The target, a tail assembly protein: MSVVVIQSNNIIPIDFGQFELQFQISDDNLVKREEHLNAVMDVGDKAKELKDSESLPLVKEVCQKAFDDLFGPEAFEKVYALSGNSAMETASMLLQALNGVIIEYRKRVEASNDSFTKYLK

The starting binder, a 118-residue nanobody (VHH): EVQLVESGGGLVQAGGSLRLSCAASGSFGDNSLTRWYRQAPGKQRELVASITILGITRYVDSVKGRFTISRDNAENTLYLQMNSLKPEDTAVYYCWDFRFGPGIREYWGQGTQVTVSS

Co-folded model of the target and the binder:
Amino acid sequence: MSVVVIQSNNIIPIDFGQFELQFQISDDNLVKREEHLNAVMDVGDKAKELKDSESLPLVKEVCQKAFDDLFGPEAFEKVYALSGNSAMETASMLLQALNGVIIEYRKRVEASNDSFTKYLK
Amino acid sequence: EVQLVESGGGLVQAGGSLRLSCAASGSFGDNSLTRWYRQAPGKQRELVASITILGITRYVDSVKGRFTISRDNAENTLYLQMNSLKPEDTAVYYCWDFRFGPGIREYWGQGTQVTVSS
Repeated sequence: MSVVVIQSNNIIPIDFGQFELQFQISDDNLVKREEHLNAVMDVGDKAKELKDSESLPLVKEVCQKAFDDLFGPEAFEKVYALSGNSAMETASMLLQALNGVIIEYRKRVEASNDSFTKYLK
Repeated sequence: EVQLVESGGGLVQAGGSLRLSCAASGSFGDNSLTRWYRQAPGKQRELVASITILGITRYVDSVKGRFTISRDNAENTLYLQMNSLKPEDTAVYYCWDFRFGPGIREYWGQGTQVTVSS
């Protein structure tokens, strides 16, 4: 006789309308999310000191690294195309996705803790 | 709408300590990144420290080992513990919160003055 262990859903889907990207919940990916959020904000601070011809490529590069690292190869290409090839709009969508990921992750952690607390009583 | 209120600034002798607080009117739970910035007279505003919701911290080199950022998500408060203060730390310190409200927005407090006398 075996004991059954129920595995939690470890994927957070992010809906961009025309397509969906997936965030895999793992300790490594949660830390990477934090690091990419900081990188996007850092480039935003730097961009305030630069003209658009200099800042837009930097913003684009940071967004590409974040999307492809967190959501898989070709993720940035899809979002950039959806944005009308706009680095700034792509950055906005990235920030929305990063925020949505952490909000959803925290909801799932809270729900799991509530179930665990029930069994302890 | 989010309001950020800083407190804890003041006049202190070099080598002294201050603890800054930033109370948010809404929950930090929806925000992933909070920061302290400072602006010295005649200078641009600069990043001092940042902390993410998972607790990853970053500091500008000039304050590493002397300043500690922390946040209390239950109390919606951001802190900056400032030890071994130097005259060069004299500035208005601003709390900053990144948040999704109507659109993507950053919010700034009004600032608190820190003056370090030699």

The site lay on the target's helices. Its hydrophobic residues included L30, L37, M41, L95 and I102, and its polar and charged residues included E34, N38, D42, D45, K48, N99 and R106. The nanobody engaged it with all three CDRs and framework residue Y37. Residues are numbered sequentially along each chain, not by an antibody scheme.

All structures and effects described here came from a structural model and remain unverified predictions. Each variant carried one substitution in the binder and was compared with the reference, the best design up to that point.

## Variant 1: D30P

With D30P in CDR1, predicted affinity was far lower. D30 had only grazed target N99 and R106, yet the proline variant could not be placed reliably on the target. Proline restricts the backbone and removes its amide hydrogen, so a change in loop shape was one possible cause.

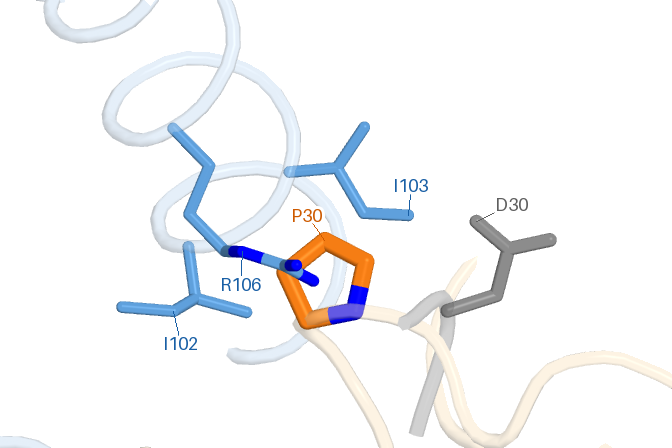
D30P laid onto the earlier design's pose, with the old side chain in gray, the new one in orange and target I102, I103 and R106 in blue. These views use one predicted model apiece and draw its polar contacts as dashes; some don't hold up in repeat predictions, and the text doesn't count them.

## Variant 2: D30T

D30T came out far behind in the prediction, again without a dependable binding pose. Threonine keeps the amide hydrogen, so proline's peculiarities could not explain both results. The aspartate may have supported the CDR1 conformation or offered a useful negative charge near target R106.

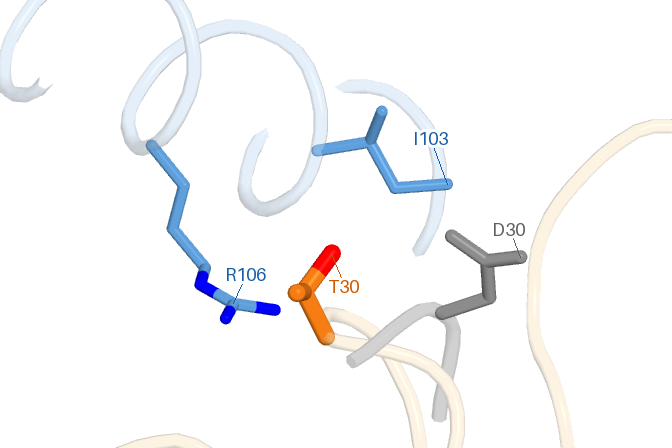
D30T laid onto the earlier design's pose, beside target I103 and R106.

## Variant 3: G29Q

G29Q, also in CDR1, was level with the reference by the score and was not kept. The glycine backbone had hydrogen-bonded to target R106, whereas glutamine made no consistent contact. Binder L54 also lost its backbone hydrogen bond to target E34, which suggested that neither bond was essential.

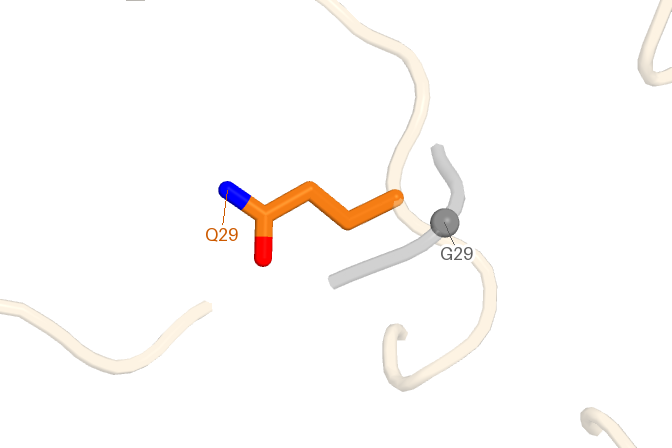
G29Q with the old binder laid onto the new pose and no target residue near enough to draw.

## Variant 4: R35H

The CDR1 substitution R35H was far inferior by the score. Arginine had hydrogen-bonded to target N38 and formed salt bridges with D42 and D45; with histidine, the model found no convincing complex. Histidine is shorter and mostly neutral, and probably could neither reach nor complement that acidic pair.

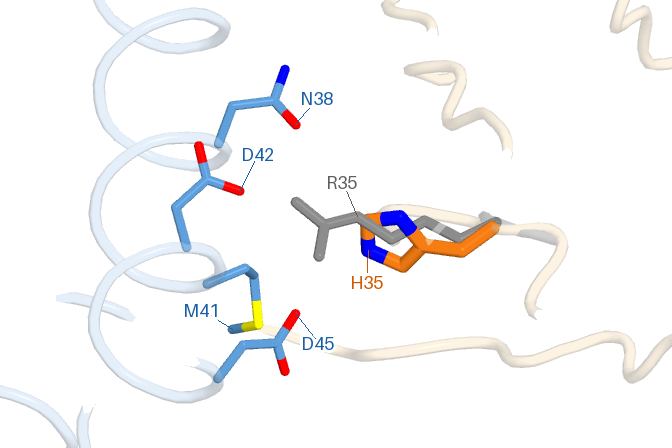
R35H laid onto the earlier design's pose, with target N38, M41, D42 and D45.

## Variant 5: L33E

Predicted affinity was much lower with L33E in CDR1. Leucine had rested against target L37 and M41, and the glutamate variant's placement was uncertain. Burying a carboxylate against these nonpolar side chains would likely cost hydration with no opposite charge in return.

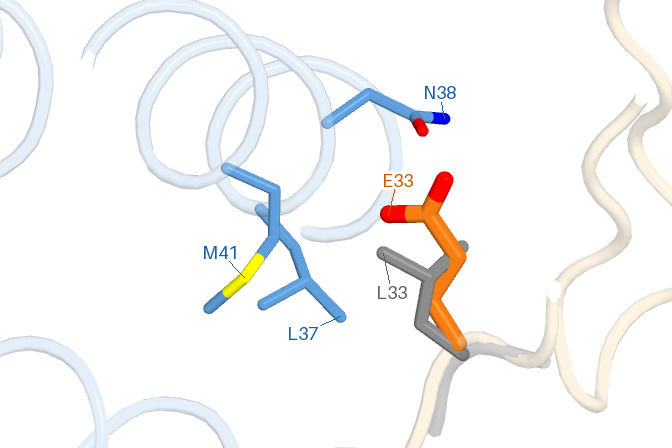
L33E laid onto the earlier design's pose, facing target L37, N38 and M41.

## Variant 6: D30F

D30F fell far behind in the prediction. Replacing the aspartate at the fringe of target N99 and R106 with an aromatic ring left no trustworthy pose. Rigid, small polar and bulky replacements had now fared alike, pointing to a need for aspartate that its light contacts did not explain.

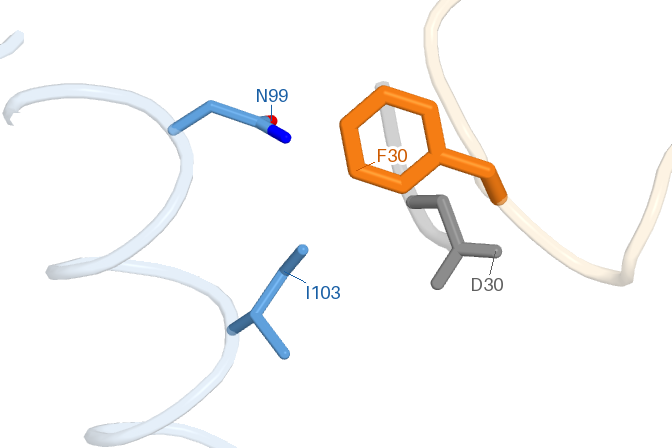
D30F laid onto the earlier design's pose, near target N99 and I103.

## Variant 7: F100E

F100E in CDR3 left predicted affinity about the same, and the starting design remained the reference. The ring had lain against target L95, Q96 and N99. Glutamate touched I103 instead, while binder L54 lost contact with target I102. Unlike position 33, this position tolerated a charge, perhaps because the side chain could settle elsewhere.

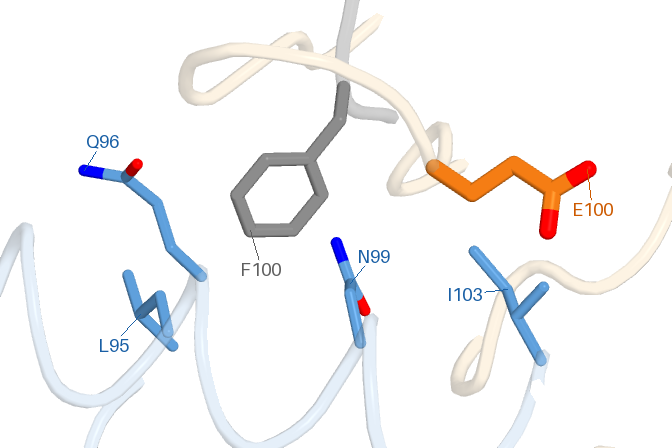
F100E with target L95, Q96, N99 and I103.

## Variant 8: N31D

N31D in CDR1 came out ahead in the prediction and became the reference. Asparagine had only brushed target N99, whereas aspartate packed against both N99 and I102. The two side chains are nearly the same shape, so the charge may have helped seat the loop near target R106, although no salt bridge appeared.

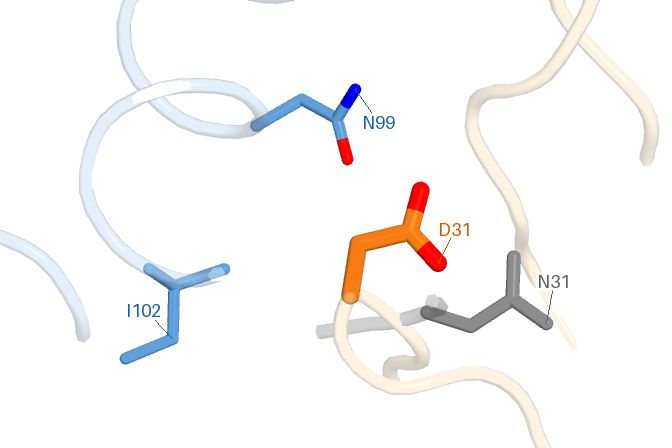
N31D beside target N99 and I102.

## Variant 9: L33F

L33F tied with the new reference in the prediction and was not carried forward. Phenylalanine retained leucine's contacts with target L37 and M41 and added N38. Binder Y37 also gained packing against target D45, as did binder F100 against target L37. A larger hydrophobic residue evidently fitted, but the extra contact brought no predicted benefit.

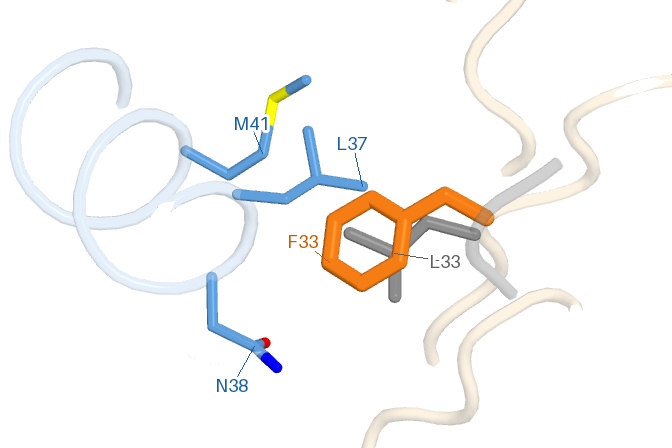
L33F with target L37, N38 and M41.

## Variant 10: I56L

Predicted affinity was higher with I56L in CDR2, making N31D+I56L the reference. Isoleucine had packed against target E34 alone, while leucine reached E35 as well. Branching farther from the backbone may have given a better fit along the helix. Elsewhere, binder F100 gained contact with target L37 and binder D31 lost its packing against target N99, so the effect may not have been purely local.

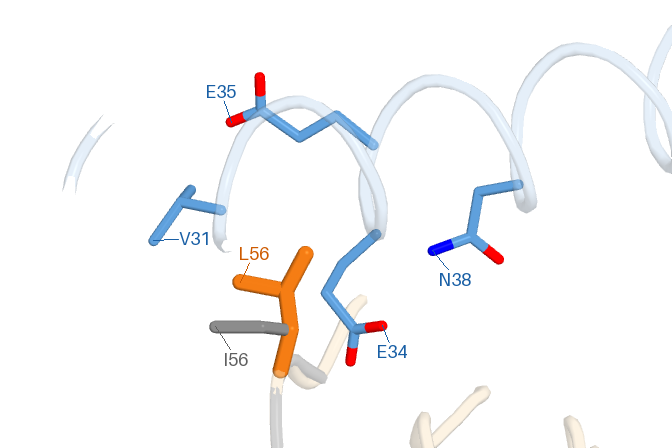
I56L alongside target V31, E34, E35 and N38.

## Variant 11: I53Y

I53Y in CDR2 was inferior by the score. Tyrosine preserved the packing against target I102 and R106 and added a hydrogen bond to R106, with which binder D30 also gained packing and a salt bridge. However, binder L54 lost target I102, and binder F100 lost target L37. Those hydrophobic losses may have outweighed the polar gains.

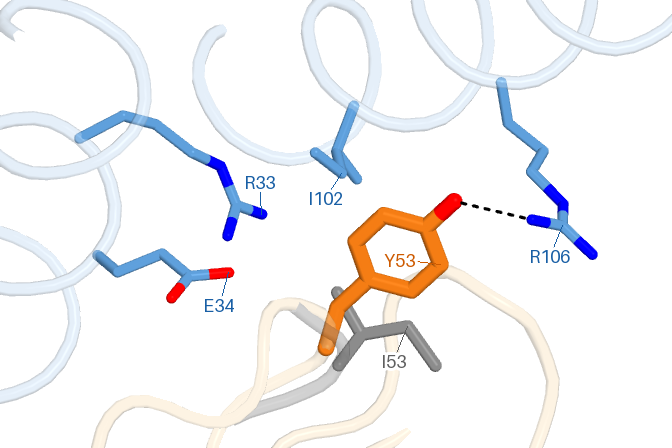
I53Y with target R33, E34, I102 and R106.

## Variant 12: F98W

The CDR3 substitution F98W made no appreciable difference to predicted affinity and was not kept. In the reference, phenylalanine packed against target M41; tryptophan covered both M41 and L95. Binder F100 lost its contact with target L37, so the larger ring may simply have traded one contact for another.

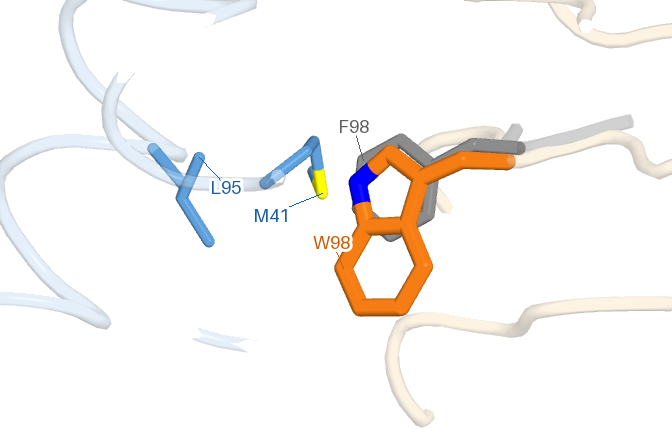
F98W beside target M41 and L95.

## Variant 13: T52S

T52S in CDR2 came out far behind in the prediction. Like threonine, serine hydrogen-bonded to target E34 and packed against it, and the only contact lost was a backbone hydrogen bond from binder D30 to target R106. The contacts did not readily explain so large a drop. Threonine's methyl group may have helped hold the loop in shape.

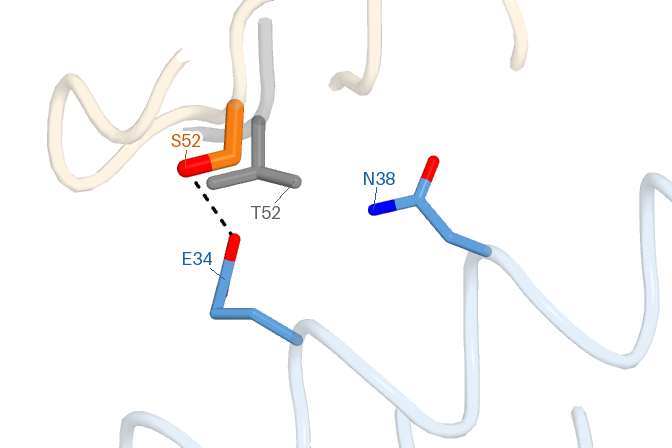
T52S with target E34 and N38.

## Variant 14: F98L

F98L was superior by the score, and the reference became N31D+I56L+F98L. Leucine sat against target M41 just as phenylalanine had, so the contacts alone did not account for the gain. Since tryptophan had been neutral, a smaller, more flexible aliphatic side chain may have fitted the methionine better than either ring.

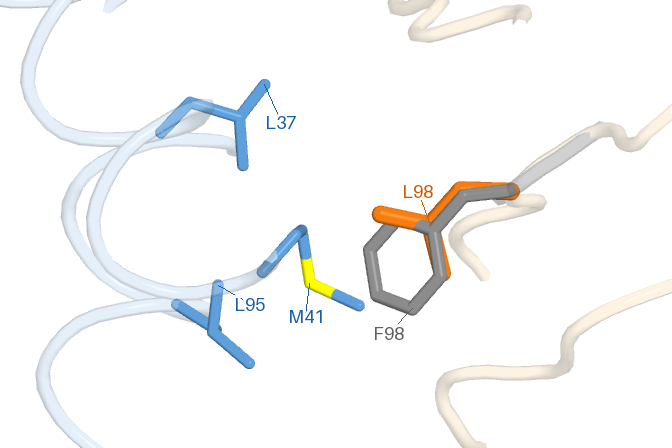
F98L near target L37, M41 and L95.

## Variant 15: S50L

With S50L in CDR2, predicted affinity was far lower. Serine had hydrogen-bonded to target N38, and the leucine variant yielded no reliable binding arrangement. Leucine removed the hydroxyl and added bulk, and either change could have disrupted a closely fitted polar contact.

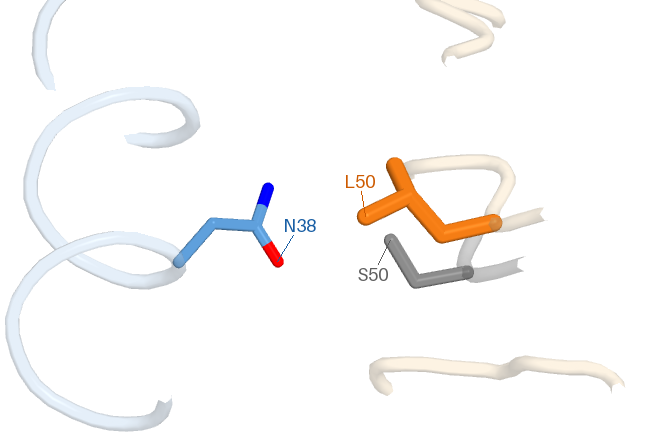
S50L laid onto the earlier design's pose, next to target N38.

## Variant 16: L33F

L33F, now on the N31D+I56L+F98L background, came out even in the prediction, and leucine stayed. Phenylalanine again added target N38 to the contacts with L37 and M41. The same result on two backgrounds suggested that hydrophobic character mattered more here than added size.

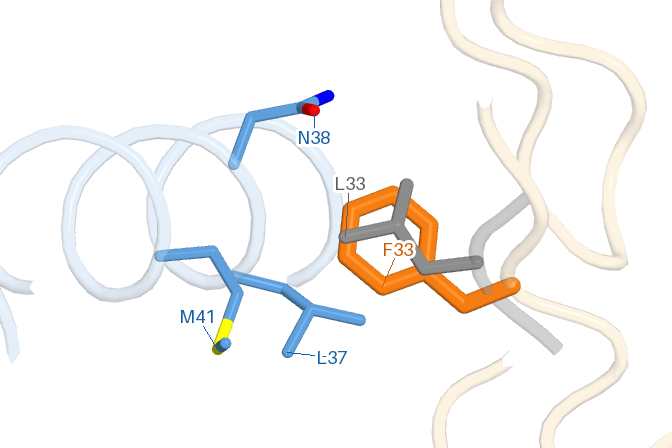
L33F with target L37, N38 and M41.

## The final design and what the target favors

The best design was N31D+I56L+F98L: EVQLVESGGGLVQAGGSLRLSCAASGSFGDDSLTRWYRQAPGKQRELVASITILGLTRYVDSVKGRFTISRDNAENTLYLQMNSLKPEDTAVYYCWDLRFGPGIREYWGQGTQVTVSS

Its predicted affinity was far higher than that of the starting nanobody, and its interface was modelled with confidence.

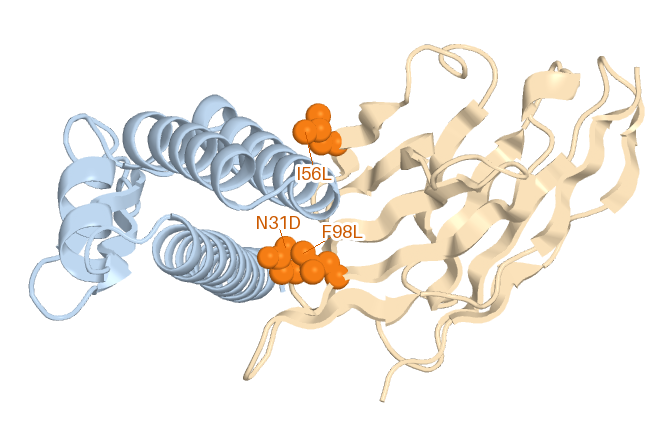
The whole final complex, with the target in pale blue, the binder in pale orange and the side chains of N31D+I56L+F98L as orange spheres.

The predictions favored a hydrophobic patch beside a closely matched polar network. Binder L33, W96 and L98 covered target M41, with L33 also reaching L37. Position 33 accepted leucine or phenylalanine but not glutamate, and position 98 did best with leucine. On the polar side, binder R35, Y37, S50 and R58 engaged target N38, D42 and D45, while binder E106 paired with target K48. The model preferred a long cation at 35 and a small hydroxyl at 50; the other positions in this network were not varied.

Around target E34, the favored binder residues were threonine at 52 and leucine at 56, with I53 and L54 extending the packing to target I102. In CDR1, the predictions favored aspartate at both 30 and 31, although D31 was not among the final design's steady contacts. Positions 29 and 100 each tolerated the one replacement tried.

By these predictions, the changes to avoid were replacing D30, shortening R35 to histidine, putting an acid at 33, adding bulk at 50 or 53, and removing the methyl group of T52. Extra contacts alone were a poor guide: every predicted gain came from a side chain of similar or smaller size, and none from a larger aromatic ring.